The target was a ricin B lectin domain-containing protein from Mucorales.

Target sequence: MSSGFPENTYFYIKTSTGQNVVDVHQGSIDKTGEDSDNQLWRFENGFLINKKSDLVLDIEGGDLKVEKKILQYDRKHTRAHNQRWGYRDGFVYIRADPRIVLDIKGEDEDEGTKVITFKRKLEDNADQQWIIEPVE

Starting minibinder sequence: DLEEIIVKIIRELRKIIEDFLGKIENEDVSVDDADLDVLQDLYEELWFYMEDIEEYEVYTNIQDSFDKIYDRFYDVLDKYDDDDDDEEEEEEEE

A model of the two together, with the target as the first chain:
């Protein structure tokens, strides 16, 4: 299990409290909507592919840096390092630089709060802890 | 000593990664997706072992060495992935 994500299924990427999920329509977290394909992802070869758009989770600007916005973008055939993710120990991390992880901006889990890249924190890291919940 | 064992594992993984990179850099054979996946898996495992020693002073010395390996790995990925031109700066204007 090299990626840590479930294979051959769609899943939610949930905040540590389980109350909100990643929804890249706005690059933010949002409450779970039972009929919202914007909030479902599948994993393939490092890419997190959105069910509704078929676009992939992407770091804005193409650079592996912290405090970058997260968006959905066309799957790259080359230089896709800003679109290849892994999951381990509750972190959603960049495979090329696992020090960079998904983070809730400002440590506030309110609906609509933006998701960004940030440096991995070993403590006080609830804003960087994600629950991967497959759909049945 | 658990730290000493983990440092030894890190050094062996680094050596394996460096040997792999060297063969790719110095050989006239192409690299395919499976080869890149193996290299990426090894690279990720190295980082996860480094987390177990992050609180120790030795981490900084190993990390500096590993950042140089990362640069080589990134160069390999660019060379292999460059079958089609990619727009480099489109996203900075958003």
């Amino acid at each position: 299990m090299s990626s840590g994500f479930p294979e051959n299924t769609y899943f939610y990427i949930k905040t540590s409290t389980g109350q909100n999920v990643v929804d890249v329509h706005q690059g933010s977290i949002d409450k779970t909507g039972e009929d919202s394909d914007n909030q479902l992802w599948r994993f393939e070869n490092g890419f997190l592919i959105n069910k509704k758009s078929d676009l992939v989770l992407d770091i804005e600007g193409g650079d592996l840096k912290v405090e970058k916005k997260i968006l959905q973008y066309d799957r790259k055939h080359t230089r896709a390092h800003n679109q290849r993710w892994g999951y381990r120990d509750g972190f959603v991390y960049i495979r090329a630089d696992p020090r960079i992880v998904l983070d809730i901006k400002g440590e506030d889990e309110d609906e609509g709060t933006k998701v960004i890249t940030f440096k991995r924190k070993l403590e006080d890291n609830a804003d960087q802890q994600w629950i991967i919940e497959p759909v049945e | 000593d658990l730290e000493e064992i983990i440092v030894k594992i890190i050094r062996e993984l680094r050596k394996i990664i460096e040997d792999f990179l060297g063969k790719i850099e110095n050989e006239d054979v192409s690299v395919d997706d499976a080869d890149l996946d193996v290299l990426q898996d090894l690279y990720e495992e190295l980082w996860f072992y480094m987390e177990d020693i992050e609180e120790y002073e030795v981490y900084t010395n190993i990390q500096d060495s590993f950042d140089k390996i990362y640069d080589r790995f990134y160069d390999v990925l660019d060379k292999y992935d460059d079958d089609d031109d990619d727009e480099e700066e489109e996203e900075e204007e958003e």

All structures and changes in binding described here were computed, not measured.

## Design 1: E91→Q and E92→R

Both swaps lay in the binder's acidic tail. The starting design, the first incumbent, had no reliable pose, so none of its residues had contacts to assign. Predicted binding was essentially unchanged. R92 formed a salt bridge with target D58 and rested against target Y73, while Q91 found no lasting partner. This local pairing was apparently too little to matter, and the incumbent stayed.

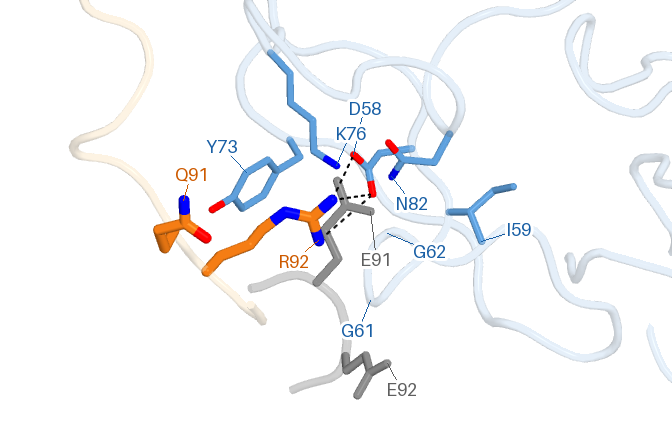
E91→Q and E92→R near target D58 and Y73, with the old binder overlaid on the new pose, old side chains in gray, new ones in orange and target residues in blue. The close-ups each come from a single predicted structure, whose polar contacts are dashed; the text goes by what most predictions agree on, which may be fewer bonds.

## Design 2: D86→Y and E91→M

Two acidic tail residues gave way to an aromatic ring and a flexible nonpolar chain. The design was about as likely to bind as the incumbent, by the model. No credible pose emerged, and the swaps were dropped.

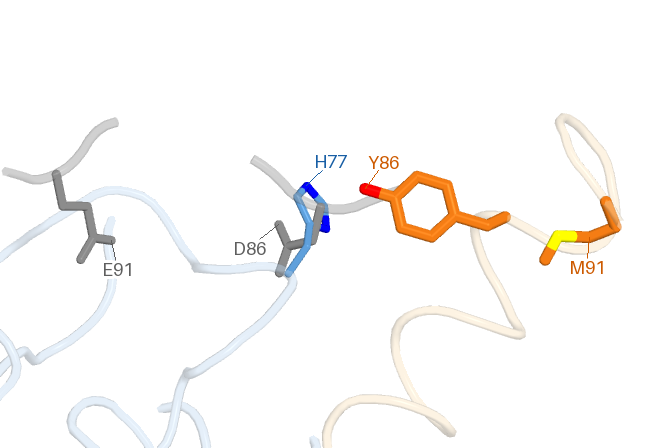
D86→Y and E91→M with target H77, the old binder overlaid on the new pose.

## Design 3: D86→E and E88→R

These swaps lengthened one acid in the tail and reversed the charge of another. Predicted binding again stayed level. The binder still lacked a defined position, and neither swap was kept.

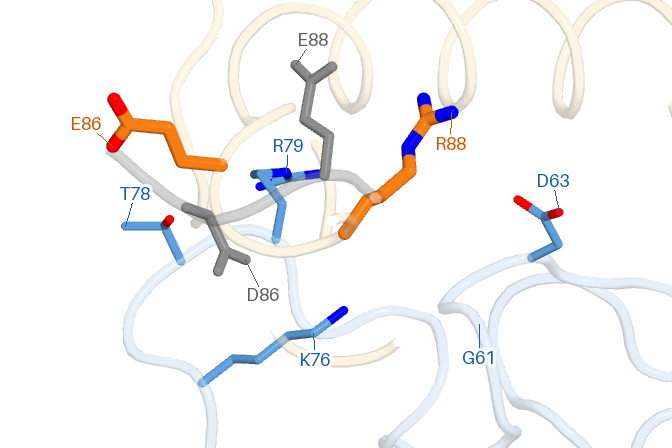
D86→E and E88→R with target K76, T78 and R79.

## Design 4: E54→D and D81→P

The binder's loop residue E54 was shortened, and proline entered helix 3. The pair was expected to reduce affinity and was discarded. Proline can disrupt a helix, but without a trustworthy pose the cause remained open.

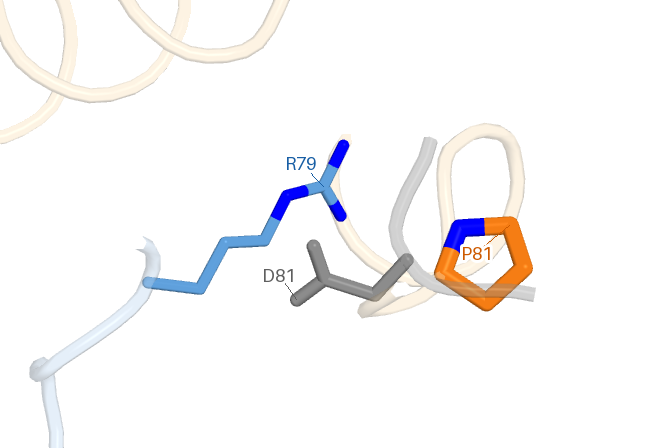
D81→P beside target R79, the old binder overlaid on the new pose.

## Design 5: E54→M and D81→V

The same two acids of the starting design became nonpolar residues. This design was expected to be a weaker binder, and the incumbent stood. There was no dependable pose from which to read a reason.

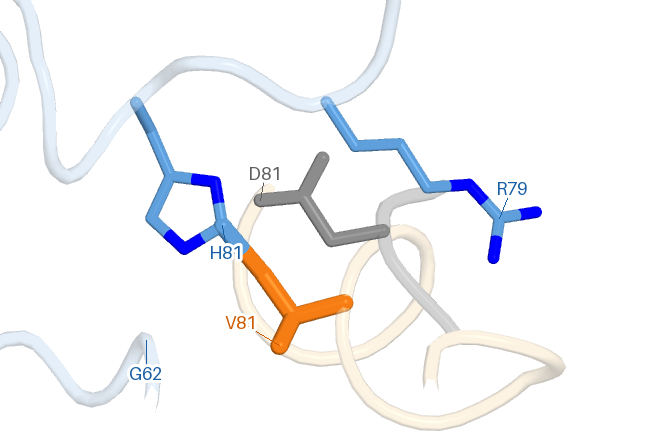
D81→V with target G62, R79 and H81, the old binder overlaid on the new pose.

## Design 6: D41→I and E54→W

Isoleucine replaced an acid in the binder's helix 2, and a bulky indole took loop position 54. By the model, the design was less likely to bind. Its placement remained uncertain, and it was set aside.

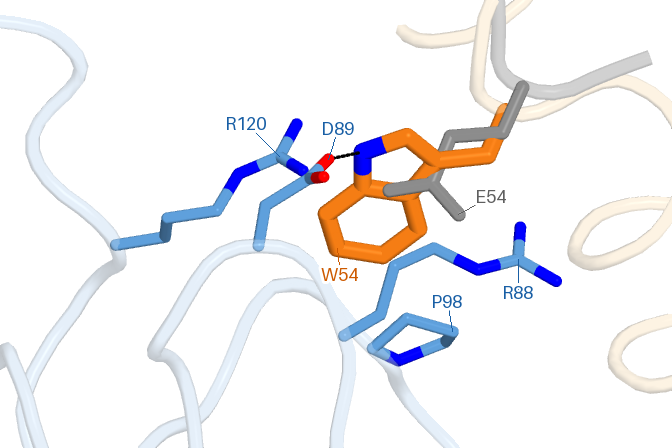
E54→W with target R88, D89, P98 and R120, the old binder overlaid on the new pose.

## Design 7: E44→Q and E54→Q

Two binder glutamates, in helix 2 and the following loop, lost their charge but kept their shape. The swaps were predicted to diminish binding and were not retained. Again no pose was reliable. Designs 4 to 7 had all replaced E54, hinting that it mattered in the starting sequence, although each carried a second swap.

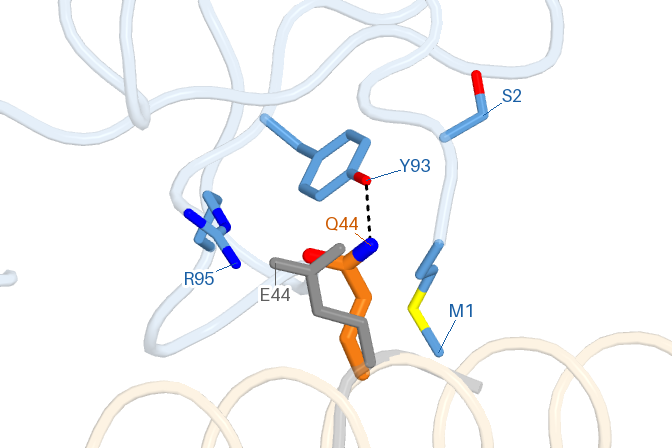
E44→Q with target M1, S2, Y93 and R95.

## Design 8: E51→F and Y70→K

An acid in helix 2 became aromatic, and a tyrosine in helix 3 became basic. Neither old residue had assignable contacts. Predicted binding was greatly improved, and this design became the incumbent.

The binder now had a defined pose. F51 lay against target P98, R99 and R120, where proline's ring and the arginine side chains offered surfaces suited to an aromatic group. K70 packed against target D97 and formed a salt bridge with it, despite the nearby positive charge of target R99. Together the swaps plausibly anchored both helices to one target loop, though their separate shares were unknown.

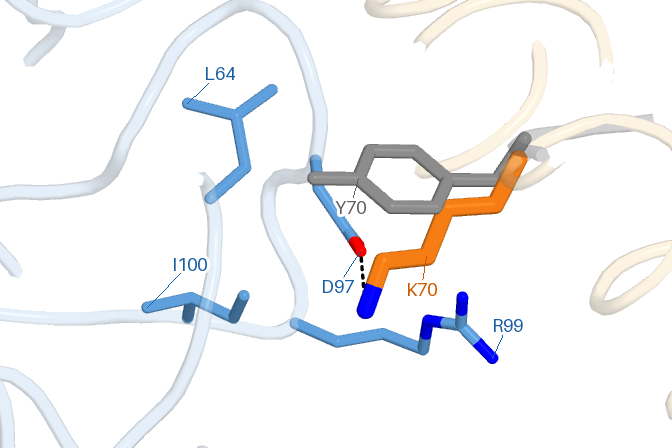
Y70→K with target L64, D97, R99 and I100, the old binder overlaid on the new pose.

## Design 9: Y43→I and F48→W

In helix 2, Y43 had rested on target A96, and F48 on target R88, Y93 and P98. The swaps were expected to leave affinity about the same, so the incumbent remained. In a shifted pose, I43 had no steady partner, while W48 kept R88 and Y93 but not P98. The larger ring seemed to be accommodated without adding anything.

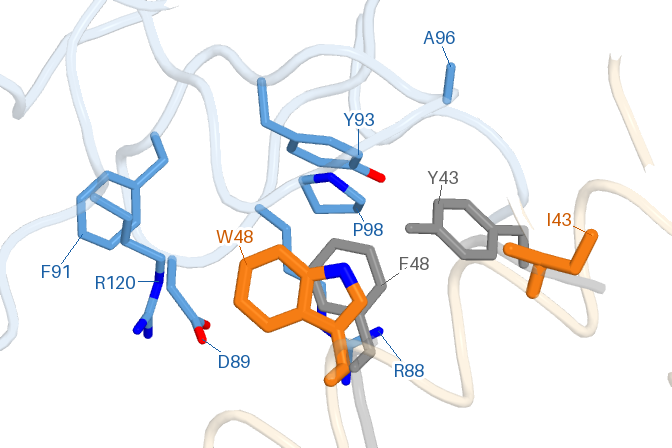
Y43→I and F48→W with target R88, Y93, A96 and P98.

## Design 10: E45→Y and F48→R

The binder's E45 had formed a salt bridge with target R88, which F48 also covered, along with Y93 and P98. Predicted binding was little changed, and the swaps were not adopted.

Y45 packed against target M1. R48 lay along target R88 despite their like charges and hydrogen-bonded to the backbone of target S2. The pose moved, and binder Q63 gained a backbone hydrogen bond with target R99. These gains may have offset the lost salt bridge and aromatic packing.

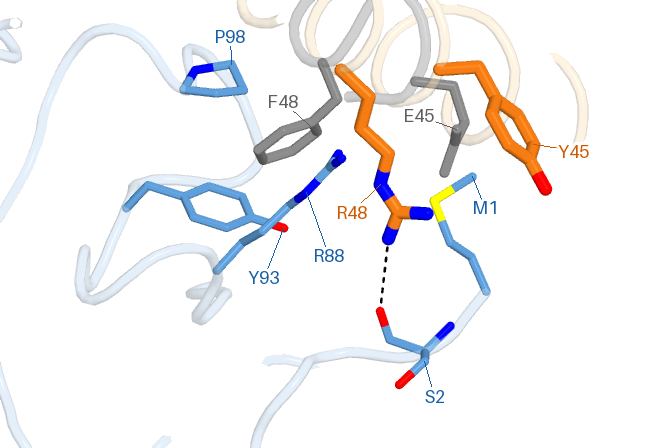
E45→Y and F48→R with target M1, S2, R88, Y93 and P98.

## Design 11: K70→E and D78→E

In helix 3, K70 had paired with target D97, while D78 only grazed target H81. The design was far less likely to bind, by the model, and was rejected. It no longer had a reliable pose. The charge reversal was the likelier cause, since an acid at position 70 would repel D97, but D78→E could not be excluded.

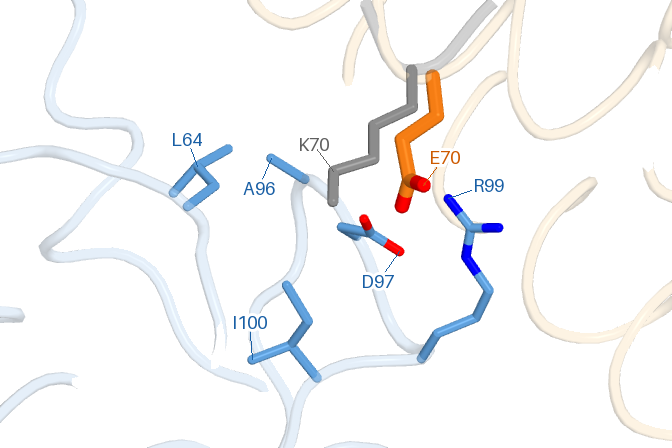
K70→E with target A96, D97 and R99, the variant overlaid on the incumbent's pose.

## Design 12: D41→E and F51→K

The binder's D41 had made a salt bridge with target R95, and F51 had covered target P98, R99 and R120. The pair was predicted to diminish binding sharply, leaving the incumbent in place. The defined pose vanished. Lysine probably suited this patch poorly, bringing a positive charge toward arginines in place of a flat ring, though the longer acid at 41 may have contributed.

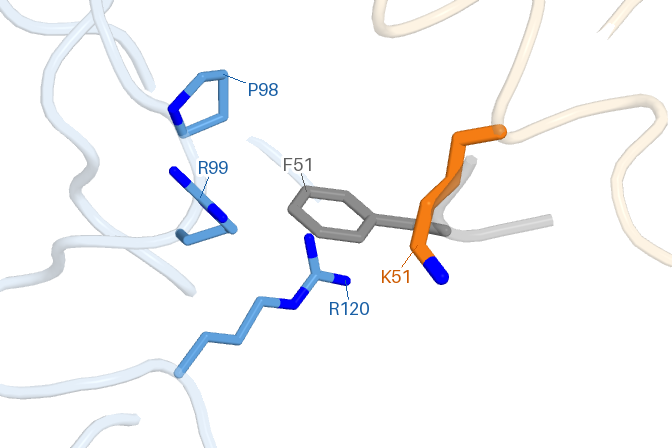
F51→K with target P98, R99 and R120.

## Design 13: E44→I and D82→E

In helix 2, E44 had packed against target Y93 and R95, with a hydrogen bond to the first and a salt bridge to the second. D82, just beyond helix 3, had no lasting contact. The swaps were expected to enhance affinity, and both passed into a new incumbent.

I44 kept the packing and extended it to target P98, while E82 merely brushed target R79. As the pose shifted, binder Q40 gained a hydrogen bond to R95, and binder Y43 and E54 loosened their packing on target A96 and L122, respectively. Nonpolar packing at 44 may have been worth more than polar bonds that competed with water, although the swap was not tested alone.

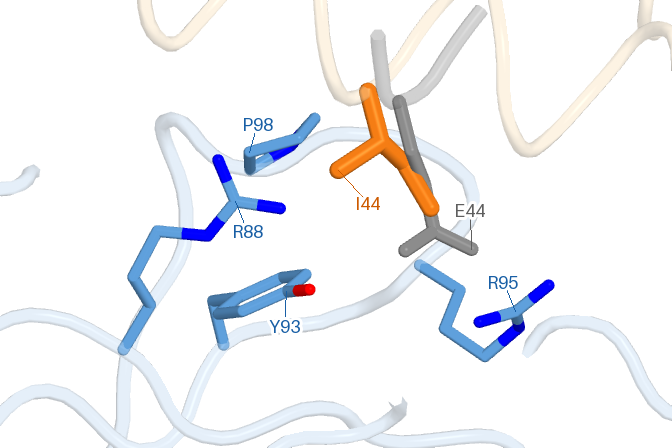
E44→I with target R88, Y93, R95 and P98.

## Design 14: D41→M and F48→L

The binder's D41 had touched target M1 and paired with target R95, while F48 lay on target R88 and Y93. Predicted binding was reduced, and the incumbent held.

M41 had no steady contact, L48 reached only R88, and binder I44 lost target P98. Leucine may have been too small for a space where tryptophan and arginine had been tolerated, but the lost contacts at 41 offered another explanation.

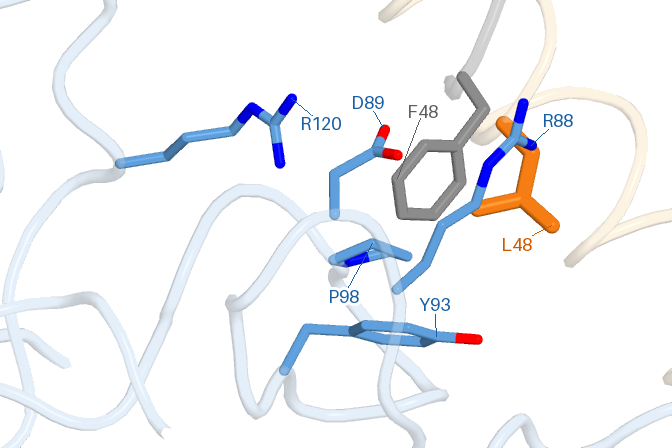
F48→L with target R88, Y93 and P98.

## Design 15: E54→Q and D67→S

The binder's E54 had lightly touched target R120 and L122, and D67 in helix 3 had formed a salt bridge with target R99. This design was expected to be neither a stronger nor a weaker binder, and it was not kept.

Q54 only skimmed L122, and S67 had no regular partner. In the altered pose, binder D37 gained a salt bridge with target R79, and binder Q40 moved its hydrogen bond from target R95 to R79. The new pairing may have compensated for the lost one.

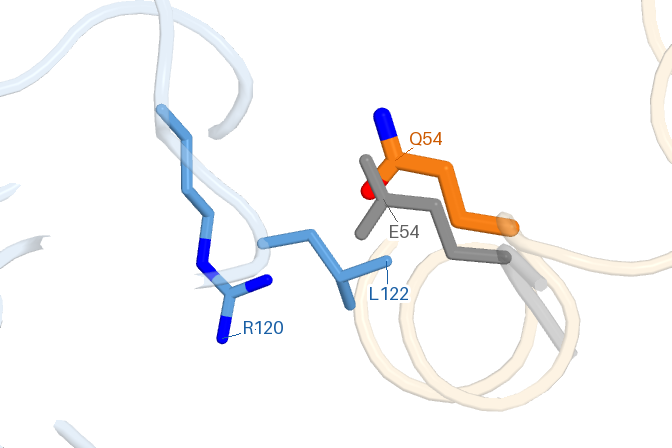
E54→Q with target R120 and L122.

## Design 16: Y43→H and D81→N

The binder's Y43 had made glancing contact with target R95, A96 and P98. Its D81 had packed on target T78 and hydrogen-bonded to the backbone of target R79. Predicted binding was about the same, so the incumbent continued. H43 just reached A96, and N81 kept the packing without the hydrogen bond, suggesting that the lost contacts had contributed little.

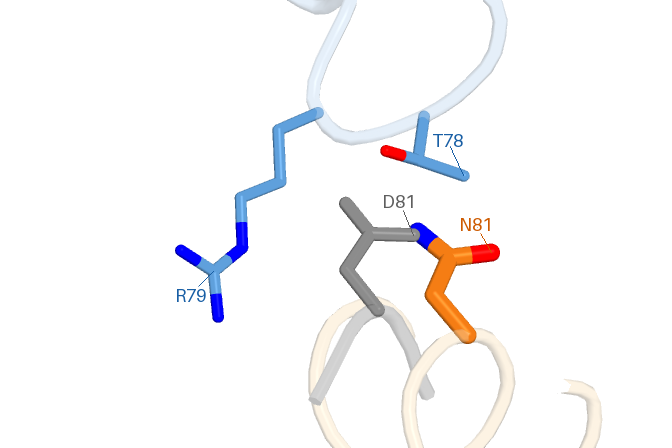
D81→N with target T78 and R79.

## Design 17: F51→S and E82→Y

The binder's F51 had sat against target P98, R99 and R120, whereas E82 had scarcely reached target R79. The design was expected to be a much weaker binder and was discarded.

The pose shifted, S51 hydrogen-bonded to R120, and Y82 found no stable contact. A small hydroxyl group apparently could not replace the ring's broad packing. Together with design 12, this pointed to F51 as an anchor, although both designs included another swap.

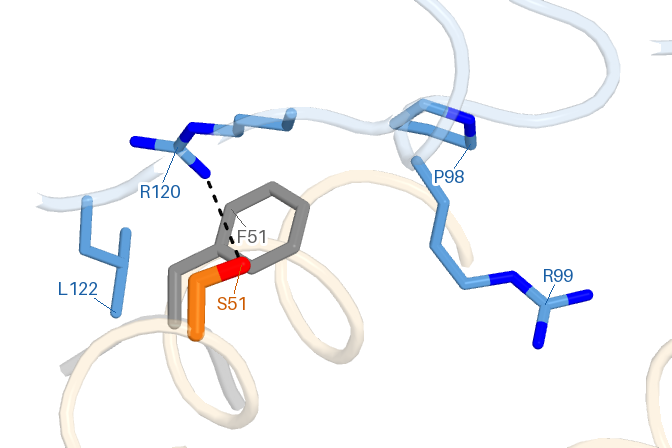
F51→S with target P98, R99, R120 and L122.

## Design 18: D37→E and Y74→M

D37 in helix 2 had formed a salt bridge with target R84, and Y74 in helix 3 had packed on target L64 and A96. The swaps were predicted to boost binding greatly, and the design became the incumbent.

E37 had no steady contact. M74 retained L64 and A96 and added packing and a backbone hydrogen bond with target H81. Binder D78 now packed on H81 too, and binder Y43 settled on A96, hydrogen-bonding to its backbone. Meanwhile, binder Q40 and D41 lost their bonds to target R95. The slimmer, flexible methionine may have let the helices seat more closely, though a role for D37→E could not be ruled out.

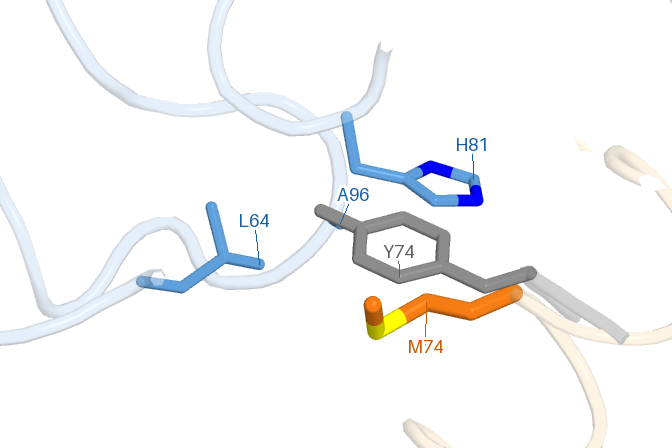
Y74→M with target L64, H81 and A96, the old binder overlaid on the new pose.

## What the predictions favored

Design 18 was the best overall, with a confidently modelled interface and far better predicted binding than the start. It carried D37→E, E44→I, E51→F, Y70→K, Y74→M and D82→E.

Final sequence: DLEEIIVKIIRELRKIIEDFLGKIENEDVSVDDADLEVLQDLYIELWFYMFDIEEYEVYTNIQDSFDKIKDRFMDVLDKYDEDDDDEEEEEEEE

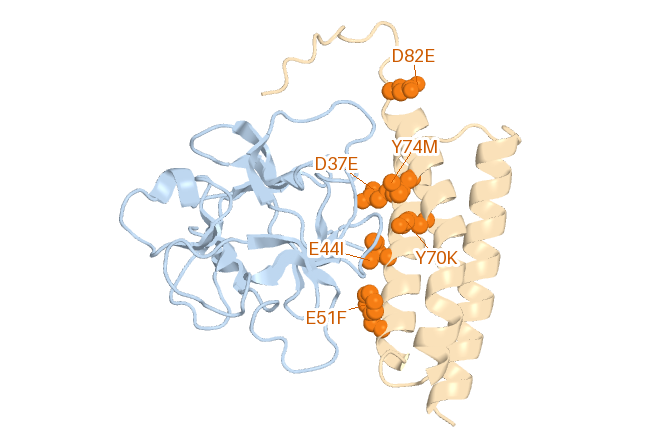
The final complex, with the target in pale blue, the binder in pale orange and side chains that differ from the start as orange spheres.

The predictions favored two helices gripping the target loop from R95 to R99, although all the evidence came from paired swaps. On binder helix 2, they favored an aromatic ring at 51 against target P98, R99 and R120, with W47 alongside. A branched nonpolar residue suited position 44 over target Y93 and R95, and a large side chain suited 48 beside target R88. On helix 3, they favored a positive charge at 70 facing target D97 and a flexible nonpolar chain at 74 among target L64, H81 and A96.

Around this core, binder E45, E54, D67 and D81 paired with target R88, R120, R99 and R84, respectively, and binder D78 hydrogen-bonded to target R79 and H81. Such acids complemented the arginine-rich surface, but several seemed replaceable, and swaps in the tail brought no predicted gain. The predictions argued most strongly against lysine or serine at 51 and an acid at 70, and more tentatively against leucine at 48 combined with methionine at 41.